How does a binder grip a surface where greasy side chains lie among charged ones? It has to cover the nonpolar groups without stranding the polar groups that give up their water. That is the problem posed by this site, made largely of strands and loops, on a DUF995 domain-containing protein from Rhodocyclales.

The target: MRKIIWLLLPAVASFAAVADEAGTRLSGEELKALVTGATVTHVSRSSGSLRRWKNEPDGNFMATSDNKKFGSAMGTQSGTSPGTWSISDEGKFCVRIDWKRVEEKWCAYIVRAADGGYYLNSVEPGREIEFSK

The starting nanobody: EVQLQASGGGFVQPGGSLRLSCAASGSTISNYSVGWFRQAPGKEREFVSAISSDDLGTSYYADSVKGRFTISRDNSKNTVYLQMNSLRAEDTATYYCAPVLIRGGSFIPLYWGQGTQVTVSS

Folding the sequences together gives this model.
Amino acid sequence: MRKIIWLLLPAVASFAAVADEAGTRLSGEELKALVTGATVTHVSRSSGSLRRWKNEPDGNFMATSDNKKFGSAMGTQSGTSPGTWSISDEGKFCVRIDWKRVEEKWCAYIVRAADGGYYLNSVEPGREIEFSK
Amino acid sequence: EVQLQASGGGFVQPGGSLRLSCAASGSTISNYSVGWFRQAPGKEREFVSAISSDDLGTSYYADSVKGRFTISRDNSKNTVYLQMNSLRAEDTATYYCAPVLIRGGSFIPLYWGQGTQVTVSS
Repeated sequence: MRKIIWLLLPAVASFAAVADEAGTRLSGEELKALVTGATVTHVSRSSGSLRRWKNEPDGNFMATSDNKKFGSAMGTQSGTSPGTWSISDEGKFCVRIDWKRVEEKWCAYIVRAADGGYYLNSVEPGREIEFSK
Repeated sequence: EVQLQASGGGFVQPGGSLRLSCAASGSTISNYSVGWFRQAPGKEREFVSAISSDDLGTSYYADSVKGRFTISRDNSKNTVYLQMNSLRAEDTATYYCAPVLIRGGSFIPLYWGQGTQVTVSS
């Protein structure tokens, strides 16, 4: 039978699932080109807050957060919190944010999905990150 | 329900280093955000550091310890570590690890276990 008419089939889903899961991890050079000068928009999975900053070429940025309690506890409501970004020797995008009372740090690979979106470490819901210029 | 046990405390000279361990049992450590807290005699318990439950492993540090302490998680050993470098007399305290809820800029401990004593000689 030619049920590869596709699609309604587990077989097609299996191959497509592999492609969707794969994503393409950016190299250090690709990552540097993407993130340098970019405005980063990211929802933190650990805190639930929306953060935004612009990666200045010198490795610095000023971040804002939509969580007023998080901002009040960690940064200013009307201001921004300083931070730094870098690319690790392993090719990870790394950030440090100096909130008012606590320093936050993380590193992740950036993976480009088939639809053109960017994800932290792997293509999964909740790992989205946006870079715009 | 996770059970967390802090260990690795001891006596150390100023400028020295110690590594504390927070070993989990009864559940998998990676399912929890874990925080370190400390209490010096006569003082209230204060936040030191936390590591998030997600695969990002976001780390958080109180201003008093940033640049000196490093939190990490080793899922193969079901353990969270606190590497403490450049220790000072004011770091003397009983250290506790606890599962935490990270909410609204706060690190809310769910349970307390036994602590481990860190003493930095003056």

Every structure and effect on binding here is a computed estimate, presumably reasonable but never measured. Numbering runs sequentially along each chain rather than by an antibody scheme. Each step mutates the template, our best design so far.

At the start, binder S59 and Y61 pair backbone to backbone with target K105 and E103, while binder D55 and K66 form salt bridges with target R127 and D98.

Q: Would D to Q at position 54, S to K at 59 and G to K at 104 improve our binder?

A: No, the prediction is a large setback. In the template, S59 in CDR2 hydrogen-bonds to target K105, while D54 and CDR3's G104 only graze the target. The variant cannot be placed reliably, so no single mutation can be blamed.

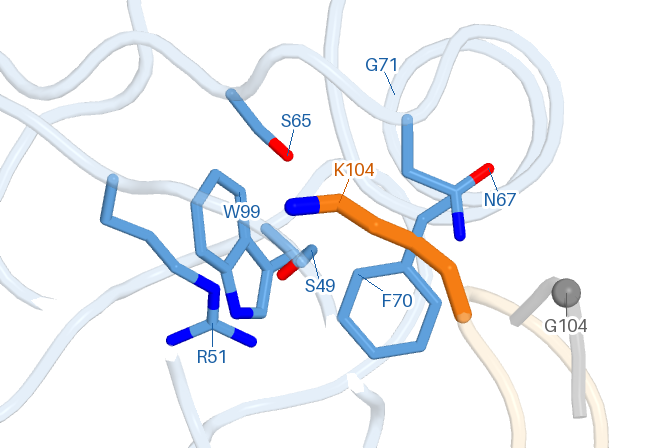
G to K at 104 laid onto the template's pose, with the old residue gray, the new orange, and target residues including R51, N67 and F70 blue. In every panel, a dashed line is a polar contact in that particular model; only those that persist from model to model count as bonds in the text.

Q: Would F to W at position 107 hurt how this binder sticks?

A: Yes, it is predicted to hurt. The CDR3 phenylalanine rests against target V102, whereas tryptophan finds no lasting partner. The larger ring probably fits this spot poorly.

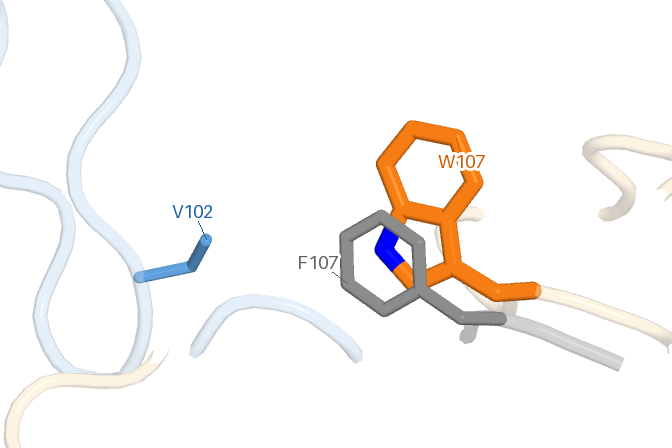
F to W at 107, beside target V102.

Q: Does G to R at position 104 improve or worsen binding?

A: It worsens predicted binding greatly. Glycine brushes target N67, K69 and F70; arginine brushes only N67, though binder F47 gains contact with target V102. A positive charge near target K69 may be unwelcome, but these light contacts hardly explain the size of the loss.

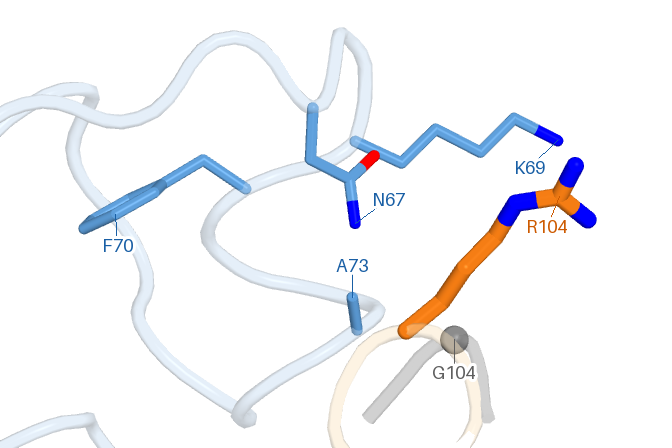
G to R at 104, with target N67, K69, F70 and A73.

Q: Does the variant with L to P at position 56 gain or lose affinity?

A: It gains predicted affinity and becomes the template. Leucine leans on target W106, while proline settles against C107, A108 and L120. Next door, binder D55 adds a hydrogen bond to target N121 and packs against R127, although binder S59 loses its side-chain bond to target K105. Proline's rigid ring may shape CDR2 to suit this nonpolar patch.

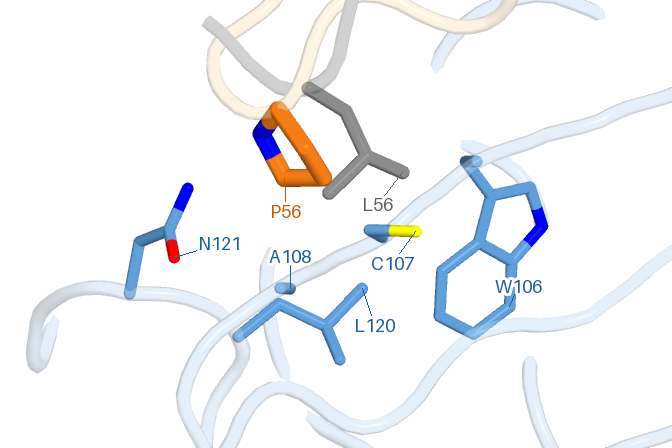
L to P at 56, with target W106, C107, A108 and L120.

Q: Consider T to Y at position 58 with G to I at 104. Does the pair raise, lower or preserve binding?

A: It raises predicted binding, and both mutations enter the template. Tyrosine keeps threonine's contacts with target E104 and W106, reaches S44 and H42, and hydrogen-bonds to the latter. Isoleucine merely skims target A73. Target S46 trades its contacts with binder Y60 and I102 for a hydrogen bond to D54, and binder P56 and F107 pick up target W106 and M74, respectively. The broad ring plausibly helps, but neither mutation is tested alone.

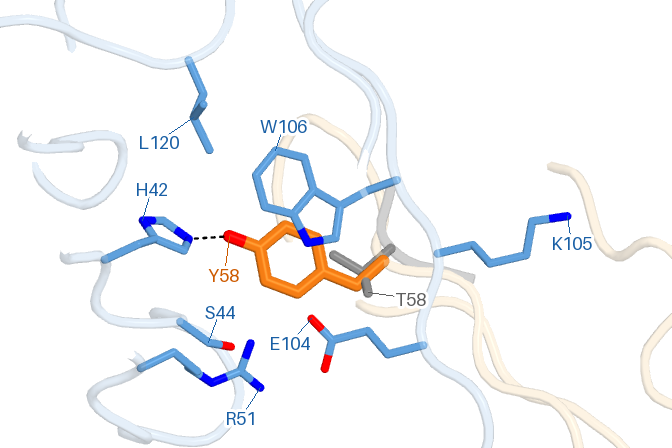
T to Y at 58, with target H42, S44, E104 and W106.

Q: Would swapping the template for the variant with P to V at position 56 improve it?

A: No, it is a computed setback. Valine holds target W106 and L120 but lets go of C107 and A108. Binder D54 also loses target S46, and new contacts from binder Y58, S59 and Y60 apparently fail to compensate. Being nonpolar does not seem sufficient here.

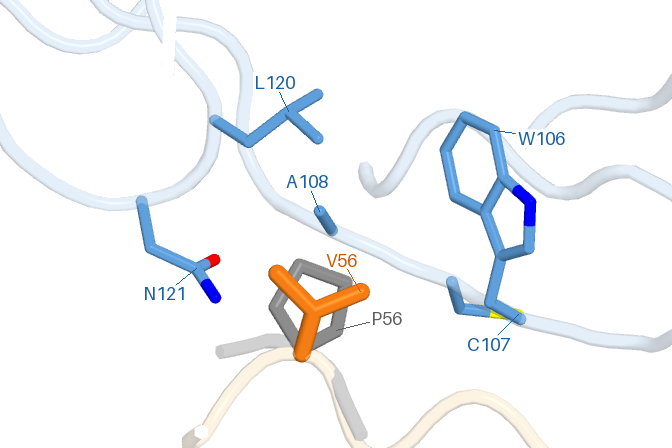
P to V at 56, with target W106, C107, A108 and L120.

Q: Would D to T at position 55 with G to F at 105 hurt binding?

A: No, the prediction shows no real effect, and the template stays. Threonine still touches target R127 but gives up aspartate's salt bridge to it and the hydrogen bond to N121. In CDR3, where glycine hardly reaches target A73 and M74, phenylalanine lies against S65, W99 and V102. A loss and a gain may be cancelling.

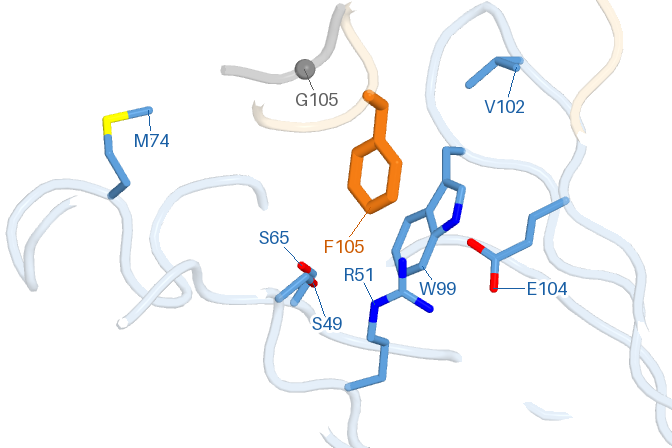
G to F at 105, with target S65, M74, W99 and V102.

Q: Does P to D at position 56 with Y to T at 58 improve or worsen binding?

A: It worsens modelled binding sharply, leaving no dependable pose. The proline and tyrosine together cover target H42, S44, E104, W106, C107, A108 and L120. Bringing a charge to the nonpolar part while removing the aromatic ring probably undoes that cover, though we cannot apportion the damage.

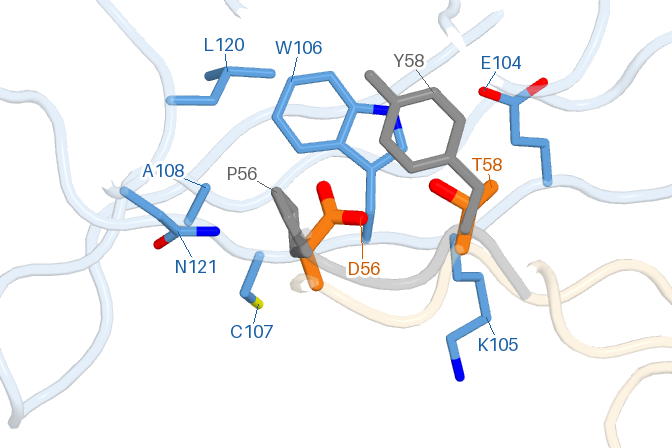
Y to T at 58 and P to D at 56, with target E104, W106, A108 and L120.

Q: Does the variant with S to K at position 59 and G to K at 105 gain or lose affinity?

A: It loses a great deal of predicted affinity. The template's serine pairs with the backbone of target K105, and its glycine sits lightly by target A73 and M74. The variant has no trustworthy pose to compare. Added positive charge may suit this lysine- and arginine-bearing surface badly, but that is conjecture.

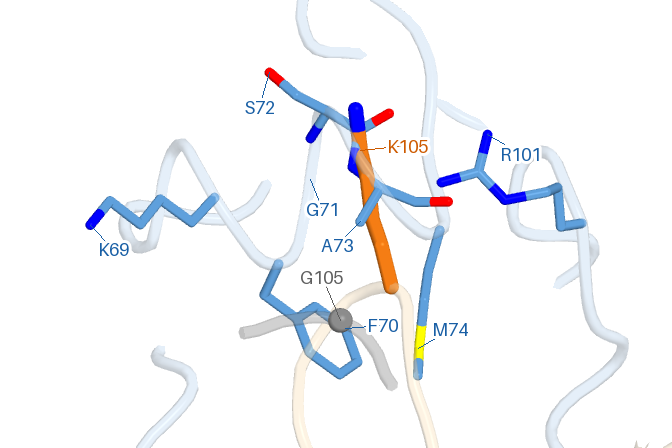
G to K at 105 laid onto the template's pose, with target K69, A73, M74 and R101.

Q: Consider Y to F at position 58, I to G at 104 and G to L at 105. Do they raise, lower or preserve binding?

A: They raise computed binding, and all three carry forward. Phenylalanine gives up the hydrogen bond to target H42 and the contact with E104, but still covers H42, S44 and W106 and adds L120. The restored glycine at 104 touches the target only faintly. Leucine replaces a glancing contact with packing against target N67, W99 and V102, and binder D63 meets target R101. Better nonpolar burial is a reasonable explanation, with the credit belonging to the set.

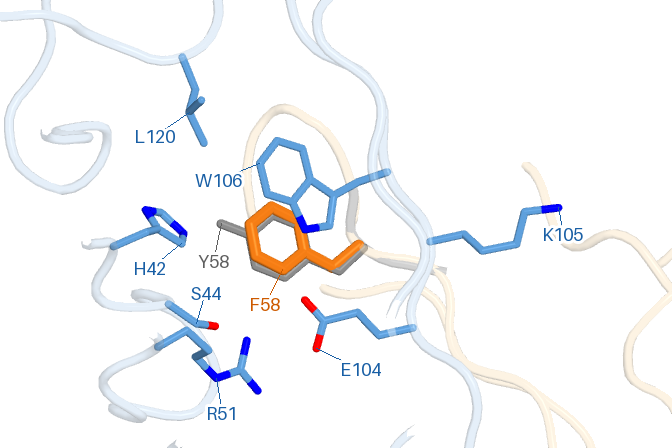
Y to F at 58, with target H42, S44, W106 and L120.

Q: Would P to A at position 56 improve on the template?

A: No, a setback is predicted. Alanine only skims target W106, C107 and A108 and misses L120, all of which proline sits against. As with valine, binder D54 loses target S46, suggesting that proline also positions its neighbours.

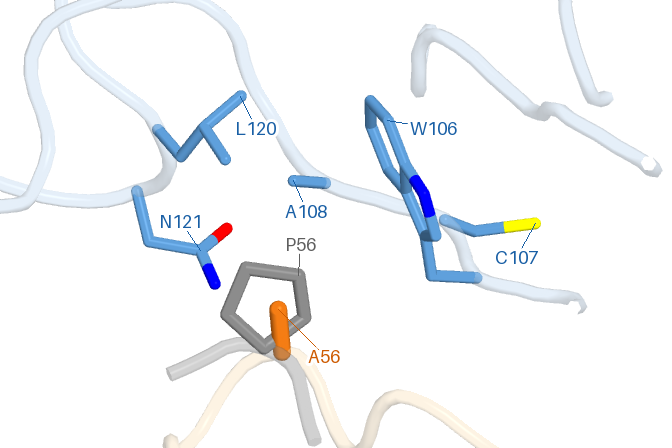
P to A at 56, with target W106, C107, A108 and L120.

Q: Would S to Q at position 59 hurt how the binder sticks?

A: No, we expect no real effect, and serine stays. Glutamine retains the backbone hydrogen bond to target K105 and also lies along that residue, while binder D54 gains a bond to the backbone of target R45. These additions bring no evident benefit.

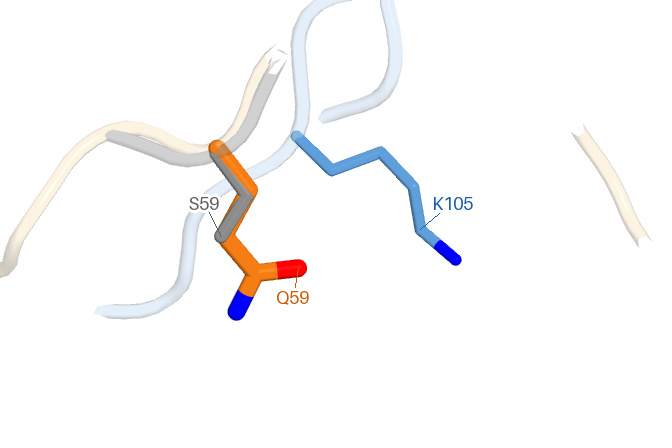
S to Q at 59, beside target K105.

Q: Does S to A at position 59 improve or worsen binding?

A: Neither; it is predicted to be neutral, so the template stands. The bond to target K105 runs between backbones, which probably explains why alanine serves as well as serine or glutamine.

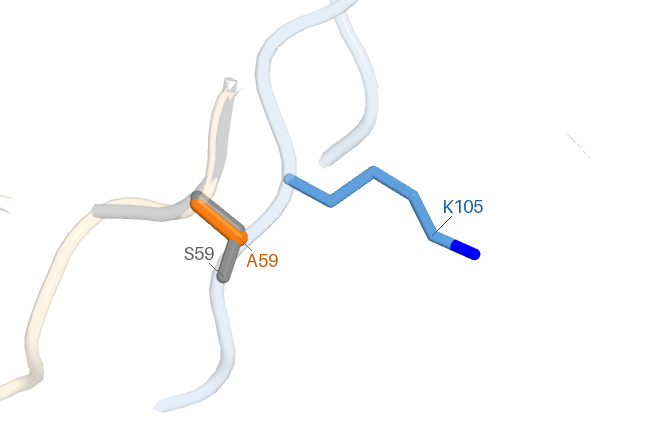
S to A at 59, beside target K105.

Q: Does the variant with S to H at position 52 gain or lose affinity?

A: Its predicted affinity falls steeply. This CDR2 serine scarcely touches target S46, and histidine makes no stable contact at all. Binder D54, however, leaves target S46 for salt bridges with R45 and R127. The bulkier residue seems to disturb the loop in a way that new salt bridges cannot repay.

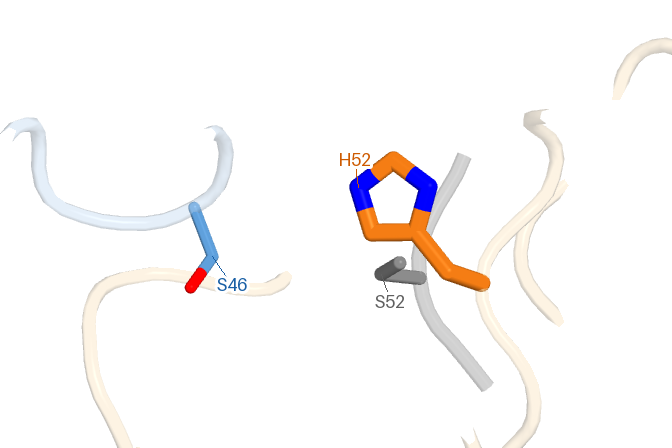
S to H at 52, beside target S46.

Q: Consider D to T at position 55 with F to W at 58. Do they raise, lower or preserve binding?

A: They lower modelled binding greatly. Threonine has a backbone hydrogen bond with target N121 but loses R127. Tryptophan keeps target H42, S44 and W106 while exchanging L120 for E104, and binder P56 comes away from target W106, C107 and L120. The larger ring may crowd proline out, though the lost salt bridge could matter too.

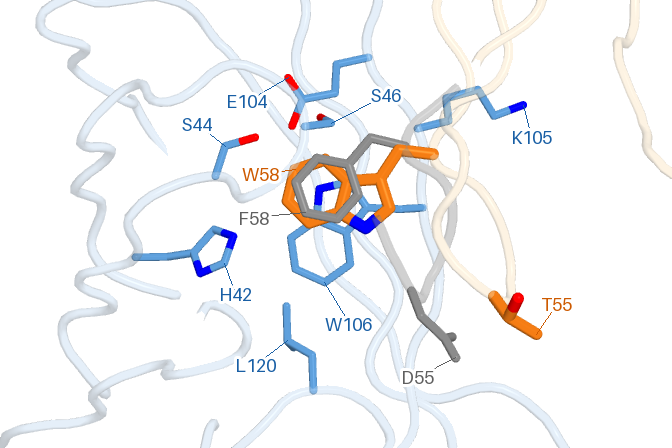
F to W at 58 and D to T at 55, with target H42, S44, W106 and L120.

Q: Would S to L at position 52 with D to E at 54 give us a better binder?

A: No, it is a large predicted setback. Leucine, like serine, only grazes target S46, while the longer glutamate abandons aspartate's hydrogen bonds there and rests on R45. Binder P56 loses target W106 and C107, and binder D63 loses target R101. This corner appears to have little room for larger side chains.

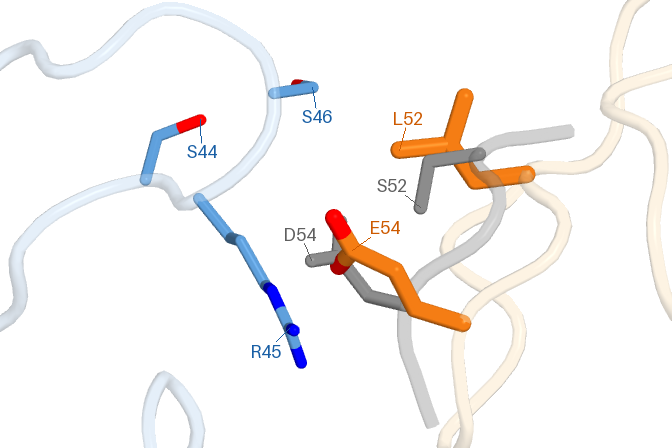
D to E at 54 and S to L at 52, with target S44, R45 and S46.

The best design overall comes from the tenth step and is predicted to bind far better than the start. Its net mutations are L to P at 56, T to F at 58 and G to L at 105.

Its sequence: EVQLQASGGGFVQPGGSLRLSCAASGSTISNYSVGWFRQAPGKEREFVSAISSDDPGFSYYADSVKGRFTISRDNSKNTVYLQMNSLRAEDTATYYCAPVLIRGLSFIPLYWGQGTQVTVSS

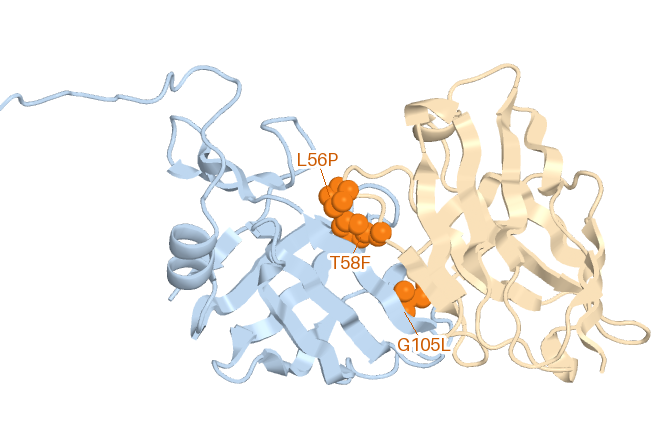
The final complex, with the target pale blue, the binder pale orange and side chains that differ from the start as orange spheres.

What, then, does this target want? The predictions favor a nonpolar centre in CDR2, with proline at 56 and phenylalanine or tyrosine at 58 over the patch around target W106 and L120. Beside it they favor a small serine at 52 and aspartates at 54 and 55, the first bonding to target S46 and the second to N121 and R127. Binder positions 59 and 61 hold the target strand through their backbones, and 59 accepts serine, alanine or glutamine. Framework Y60, D63 and K66 extend the interface. In CDR3, the favored combination has glycine at 104, leucine at 105 against target W99 and V102, and phenylalanine at 107.

The predictions argue against valine or alanine at 56, bulk at 52, arginine at 104 and tryptophan at 107. Tryptophan at 58, aspartate at 56, longer side chains at 54 and added lysines also look unfavorable, though each appears only alongside other mutations.